Biochemist: The target is a phosphomevalonate dehydratase small subunit-like domain-containing protein from Burkholderiales.

Its sequence is: MNRDLPVLRALRSLPDKVVGEALVSNDAISMRYDVDASTGKVVRPSHDLYGQSISGKVLIFKNTKGGVATGWALLNLKSRGTAPIALVCDTTNPVFVQGAALAGLPIMDGFRESPRSAVRTGDVVELDGISGELKVLRRGAGGQ

The starting minibinder is: RRRRRRREEEYEDEDEDEDEDEEEDDEPLVRIIEKQMKIGAKLMKEGGFMSPSAFARYLDWITDYVKTNFSEKIYERFKKFVPELRRMP

Computed backbone of the complex, before any changes:
Amino acid sequence: MNRDLPVLRALRSLPDKVVGEALVSNDAISMRYDVDASTGKVVRPSHDLYGQSISGKVLIFKNTKGGVATGWALLNLKSRGTAPIALVCDTTNPVFVQGAALAGLPIMDGFRESPRSAVRTGDVVELDGISGELKVLRRGAGGQ
Amino acid sequence: RRRRRRREEEYEDEDEDEDEDEEEDDEPLVRIIEKQMKIGAKLMKEGGFMSPSAFARYLDWITDYVKTNFSEKIYERFKKFVPELRRMP
Repeated sequence: MNRDLPVLRALRSLPDKVVGEALVSNDAISMRYDVDASTGKVVRPSHDLYGQSISGKVLIFKNTKGGVATGWALLNLKSRGTAPIALVCDTTNPVFVQGAALAGLPIMDGFRESPRSAVRTGDVVELDGISGELKVLRRGAGGQ
Repeated sequence: RRRRRRREEEYEDEDEDEDEDEEEDDEPLVRIIEKQMKIGAKLMKEGGFMSPSAFARYLDWITDYVKTNFSEKIYERFKKFVPELRRMP
């Protein structure tokens, strides 16, 4: 059923296109300090994704924190096979965007409607980094 | 925090957190960003980016970010730097 499923558009995005399961956080994240590179799990106890893996997810979160290291940490996650498949941010920074680009991961920011409130963890989403469209294809867990 | 954890939680934490993210000054950060962009452009030239459109969008994104978040002098310097990156196939 797709009668009222959200469709959002980012102001800025990097290609390409992916379909995957959303993982939504209302917190900032440091790819270096909050995430265990070998598992993709969030290891900072105060983070709202603590204990969950970002690996293979369309990760939707507030913003990156930290400096240069967070972009290189993203590339390290990619090389280990534990990175998200796409990134959706309220805001981001040039170094993180560079990391996403080098890792071949689409990244979006600049939405008019907050993706963190429109998309739920477990939703299956289509992220088209060429057009900037983020579309919920199917609601996830919680039964329909 | 290690106050509650008497086991050897020293591994995970404070030394790593302290070094990299604590060196934040806008001037050094901007210079580091420029260095990182040059490194990234070399990697992209060597086949890092699979799409010319991704590279163009990345440069546009970063240019807009610098214009918005840094001084006009930094932005004007940055604008001169960007065309060199675009010419790297």

Structural biologist: Every structure and every effect on binding described here is computed, not measured.

Biochemist: How does the binder fare with I to V at position 33, R to Q at 57 and Y to H at 58?

Structural biologist: It ranks far worse than the start. Originally, I33 in helix 2 touches target P94. In helix 3, R57 hydrogen-bonds to target S13, G129 and I130, while Y58 lies against target V97, Q98 and A101. The variant cannot be placed reliably, so the three effects remain tangled.

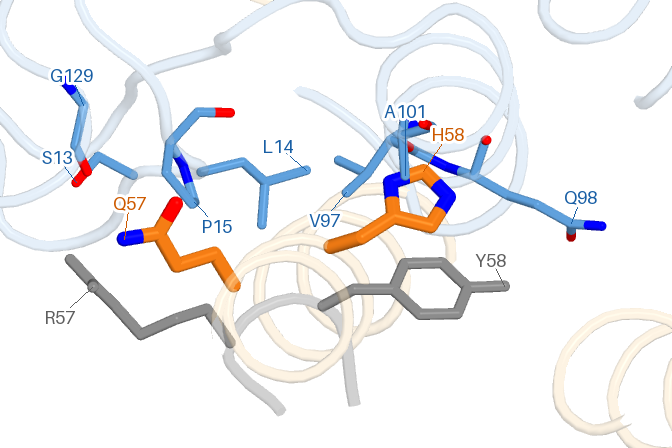
Y to H at 58 and R to Q at 57, overlaid on the earlier pose, with old side chains gray, new ones orange and target residues including S13, V97 and Q98 blue. The close-ups each come from a single predicted structure, whose polar contacts are dashed; the description keeps to bonds found in a majority of the models.

Biochemist: What about M to V at position 37 and I to L at 39?

Structural biologist: That scores below the start. In helix 2, M37 only grazes target Q98, and I39 rests against target W72. Both replacements stay hydrophobic, so shape may matter, but there is no dependable pose to show how.

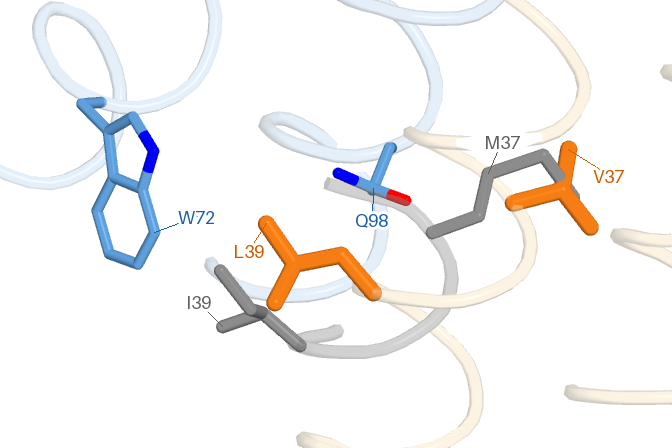
I to L at 39 and M to V at 37, with target W72 and Q98.

Biochemist: And I to V at position 33, Q to H at 36 and W to Q at 61?

Structural biologist: The combination is predicted to be deleterious. In the start, binder Q36 hydrogen-bonds with target W72 and Q98, and W61 in helix 3 covers target R12, P94, V97 and D109. Trading that broad ring for a polar amide could cost packing, though the variant's placement is uncertain and no change is isolated.

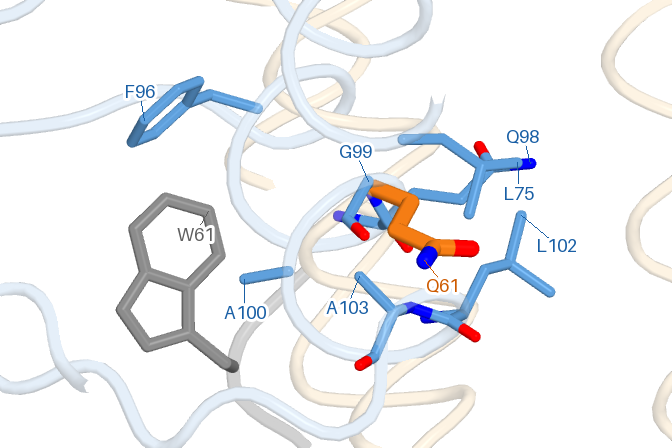
W to Q at 61, overlaid on the earlier pose, with target F96, Q98 and L102.

Biochemist: What comes of I to V at position 39, L to I at 43 and Y to F at 58?

Structural biologist: This variant ranks worse. Binder I39 and L43 in helix 2 originally meet target W72, with L43 also reaching target L102. The changes reshape that patch and remove the hydroxyl from Y58, a hydrogen-bond partner of target Q98. Without a trustworthy pose, either could be responsible.

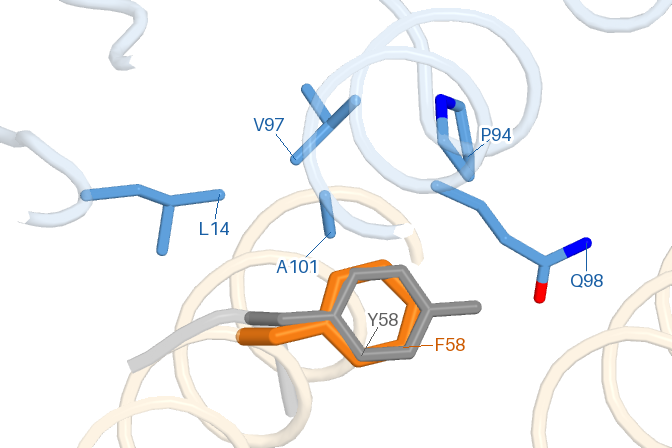
Y to F at 58, with target V97, Q98 and A101.

Biochemist: How about R to L at position 57 with W to T at 61?

Structural biologist: It scores below the start, which remains the best design so far. Leucine cannot make arginine's side-chain hydrogen bonds, and threonine offers much less surface than tryptophan to target P94 and V97. That is only chemical inference, since the pose is unsettled.

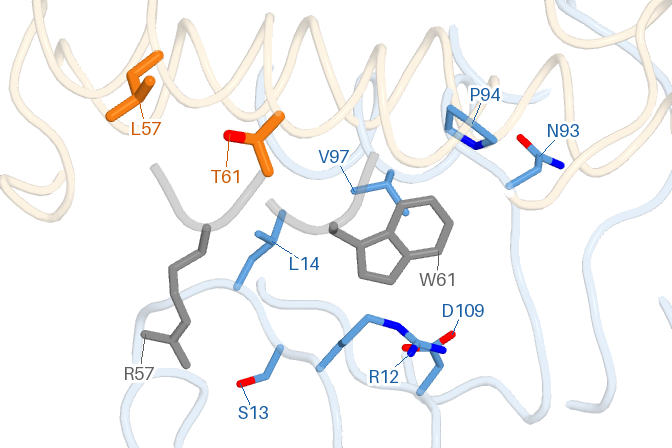
W to T at 61 and R to L at 57, overlaid on the earlier pose, with target R12, S13, P94 and V97.

Biochemist: And R to T at position 57 alone?

Structural biologist: That is predicted to be neutral and is not kept. The hydrogen bonds to target S13, G129 and I130 disappear, while threonine settles against target L14 and P15. Perhaps the packing compensates, or those bonds gain little over bonds to water. This casts suspicion on position 61 in the previous variant.

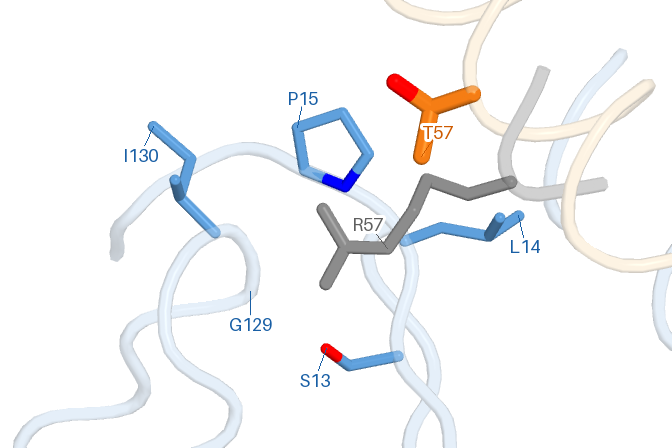
R to T at 57, with target S13, L14, P15, G129 and I130.

Biochemist: What happens with F to K at position 49 and W to F at 61?

Structural biologist: The variant ranks far better, and both changes carry forward. Loop residue F49 only brushes target A101 and L102, and lysine makes no lasting contact. Binder F61 keeps target R12, V97 and D109, leaves P94 and adds S13, L14 and I107. The binder shifts, bringing its M44 against target Q98 and its D64 and Y65 against target R12, while its Y58 loses the hydrogen bond to Q98. The smaller ring may seat better against the target's strands, but its contribution is not isolated.

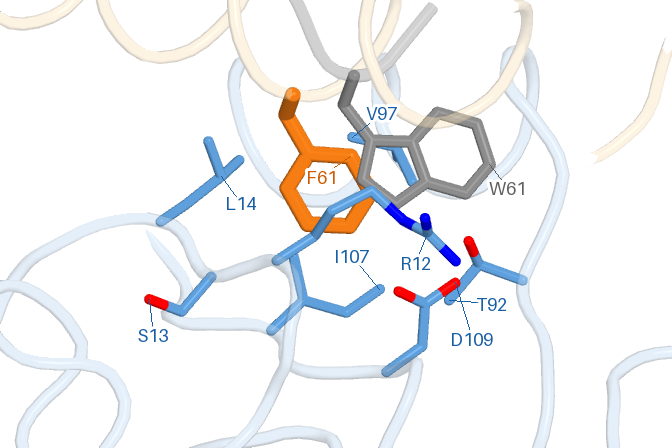
W to F at 61, with target R12, L14, V97 and I107.

Biochemist: What does Y to G at position 58 do?

Structural biologist: It scores far below the best design so far. Glycine removes the ring that covers target V97, Q98 and A101, and no reliable pose remains. Losing that packing probably matters, and glycine may also loosen helix 3.

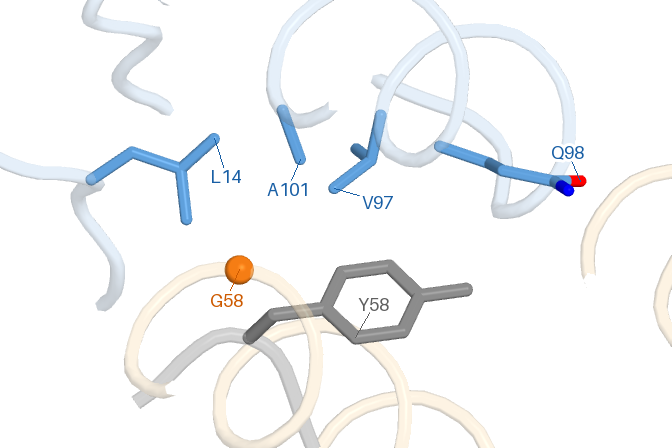
Y to G at 58, with target L14, V97, Q98 and A101.

Biochemist: And Y to M at position 11 with A to K at 54?

Structural biologist: The pair is predicted to be beneficial, and both are kept. In helix 1, methionine gives up tyrosine's contact with target G66 and G67. In helix 3, where A54 has no steady partner at this stage, lysine lies along target P15 and forms a salt bridge with D16. Binder Y65 also loses touch with target R12. The new charge pair plausibly outweighs the losses, although the changes come together.

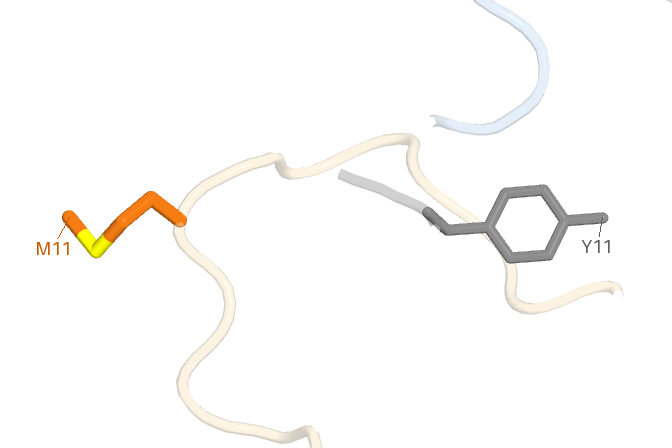
Y to M at 11, with the old binder overlaid on the new pose and no target residue near enough to draw.

Biochemist: How do E to Q at position 16, Y to W at 58 and F to M at 61 fare?

Structural biologist: Together they rank far worse. Binder loop position 16 has no stable contact either way. W58 meets the same target residues as tyrosine, and M61 keeps most of phenylalanine's. Elsewhere, binder M44 leaves target Q98, and binder K54 loses its salt bridge. A bulkier ring at 58 or a flexible chain at 61 may disturb how the helix sits.

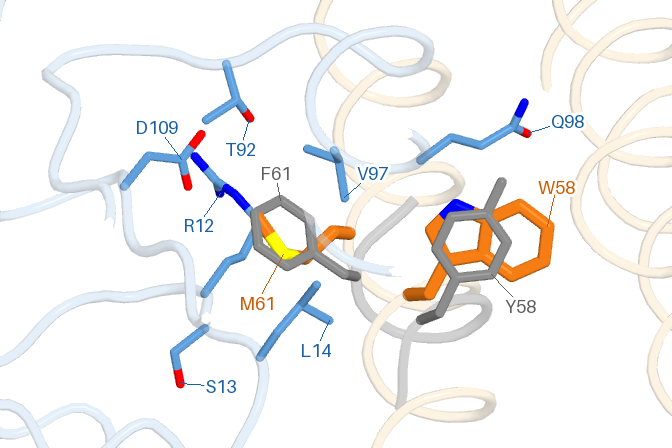
F to M at 61 and Y to W at 58, with target R12, L14, V97 and Q98.

Biochemist: What about R to P at position 57 and I to A at 62?

Structural biologist: That ranks worse. Proline keeps only the contact with target P15, and alanine, also in helix 3, retains target P94 but loses V97. The pose moves, letting binder Y58 hydrogen-bond to target Q98 and binder F61 touch target T92. Proline may strain the helix, and alanine may leave a gap.

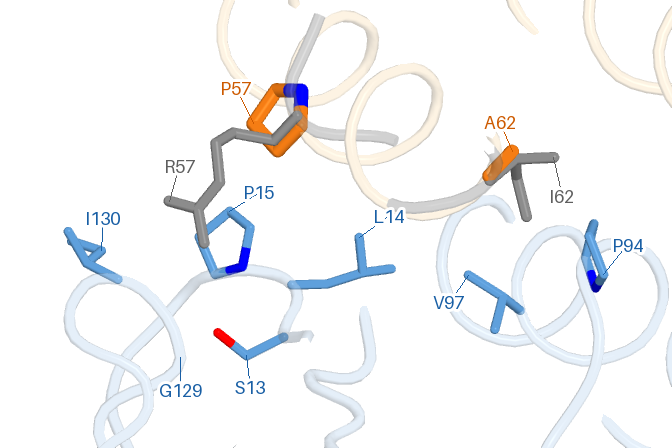
R to P at 57 and I to A at 62, with target P15, P94 and V97.

Biochemist: And E to P at position 14, D to S at 64 and Y to W at 65?

Structural biologist: This scores above the best design so far and replaces it. Proline gives up the loop glutamate's contacts, including a salt bridge to target R32. In helix 3, S64 exchanges a salt bridge with target R12 for hydrogen bonds. W65 keeps tyrosine's contacts with target T92, N93 and P94 and adds R12, while binder I39 parts from target W72. A larger ring beside arginine could be favorable, but the credit belongs to the set.

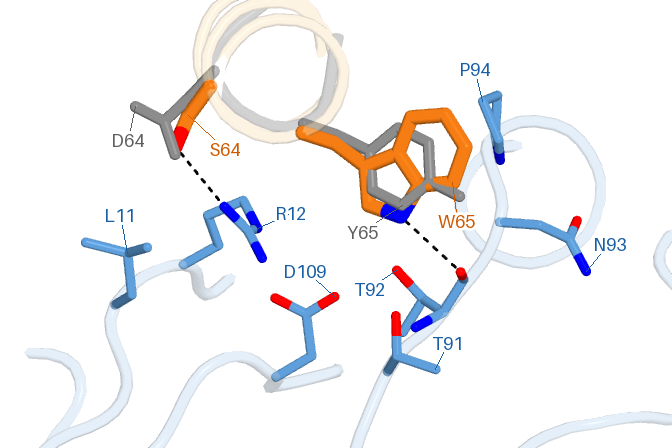
Y to W at 65 and D to S at 64, with target R12, T92, N93 and P94.

Biochemist: What does I to M at position 62 give?

Structural biologist: It ranks better and carries forward. Methionine touches target P94 and V97, just as isoleucine does. Binder W65 gains a hydrogen bond to target T92, while binder Q36 loses contact with target V68 and V95. The unbranched chain may let its neighbors settle, though its own contacts do not explain the gain.

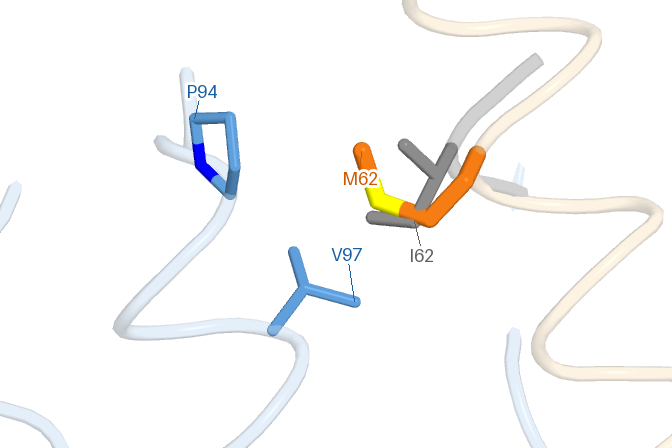
I to M at 62, with target P94 and V97.

Biochemist: How about L to A at position 43 with W to F at 65?

Structural biologist: Those are predicted to be strongly deleterious. Alanine scarcely reaches target L102, which leucine rests against. F65 still lies against target R12 and the loop from T92 to P94, but lacks a ring donor for hydrogen bonds to T92. Both losses could contribute.

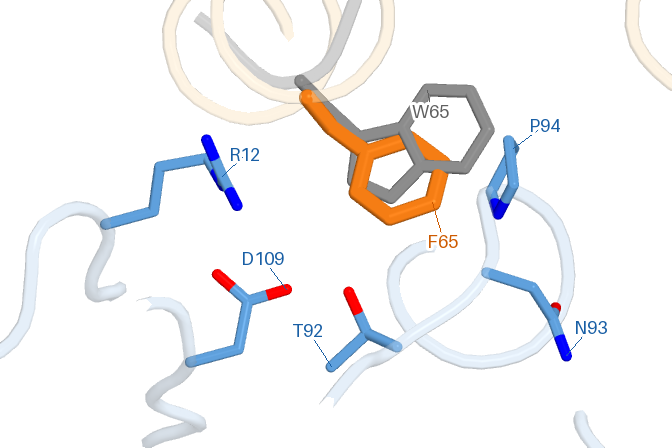
W to F at 65, with target R12, T92, N93 and P94.

Biochemist: And E to L at position 10 with R to F at 57?

Structural biologist: The variant scores about level, so neither is kept. Position 10 in helix 1 has no persistent target contact in either form. F57 preserves the packing with target P15 and I130 without arginine's hydrogen bonds, again suggesting that those bonds are dispensable.

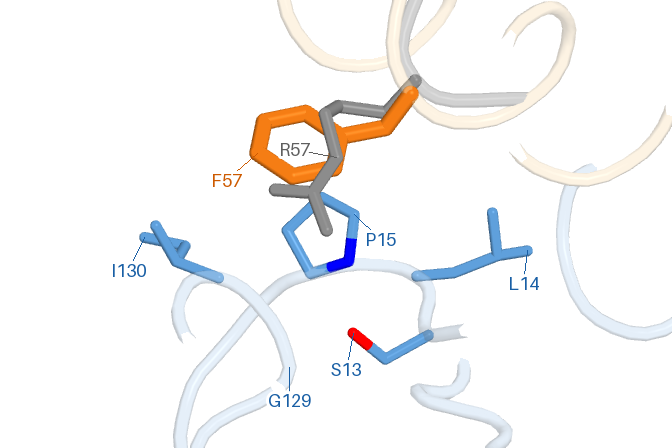
R to F at 57, with target S13, P15 and I130.

Biochemist: What about E to L at position 10 with W to F at 65?

Structural biologist: It ranks worse. Binder L10 again finds no steady partner, while F65 keeps the packing but loses the hydrogen bonds to target T92, the likely cause. The larger drop when F65 accompanies A43 suggests that binder L43 matters too.

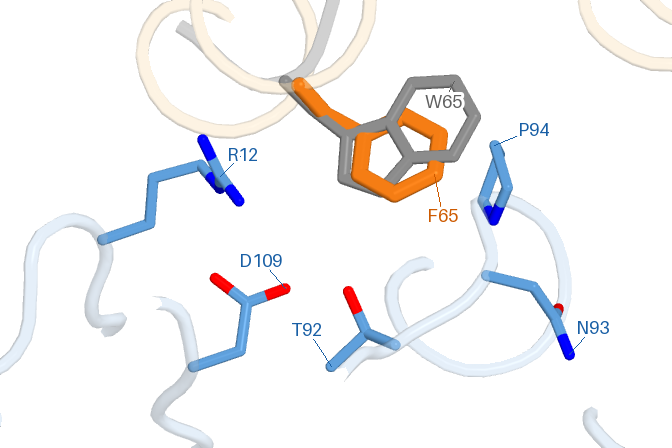
W to F at 65, with target R12, T92, P94 and D109.

Biochemist: Which design is best overall?

Structural biologist: The one carrying M11, P14, K49, K54, F61, M62, S64 and W65. It ranks far better than the start, and its interface is predicted with confidence.

Its sequence is: RRRRRRREEEMEDPDEDEDEDEEEDDEPLVRIIEKQMKIGAKLMKEGGKMSPSKFARYLDFMTSWVKTNFSEKIYERFKKFVPELRRMP

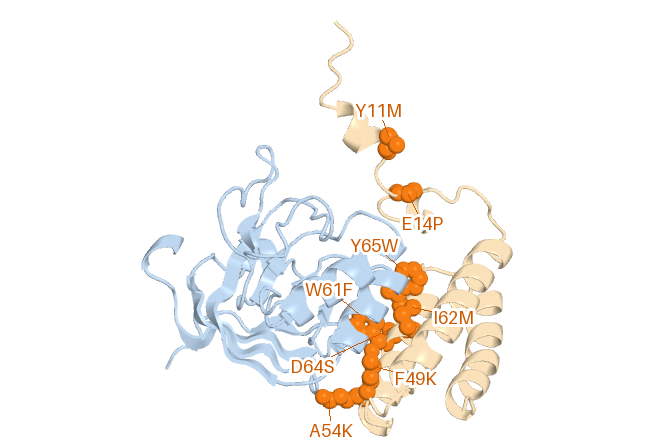
The whole final complex, with the target pale blue, the binder pale orange and side chains that differ from the start as orange spheres.

Biochemist: What does this target want from a binder?

Structural biologist: The predictions favor an interface carried by helix 3: tyrosine at 58 over target V97, Q98 and A101, phenylalanine at 61 against target L14, V97 and I107, and methionine at 62 beside target P94. Around that core, they favor a large ring that donates hydrogen bonds from 65 to target T92, a small polar residue at 64 for target R12, and a positive charge at 54 for target D16. Helix 2 adds hydrophobic support from L43 and M44 at target L102. Among these preferences, only those at 58 and 62 have support from single changes.

Position 57 tolerates threonine or phenylalanine. The predictions argue against stripping the side chain from 58 and, less directly, against other rings there, nonaromatic residues at 61, proline at 57, alanine at 43 or 62, and a ring at 65 that cannot donate a hydrogen bond.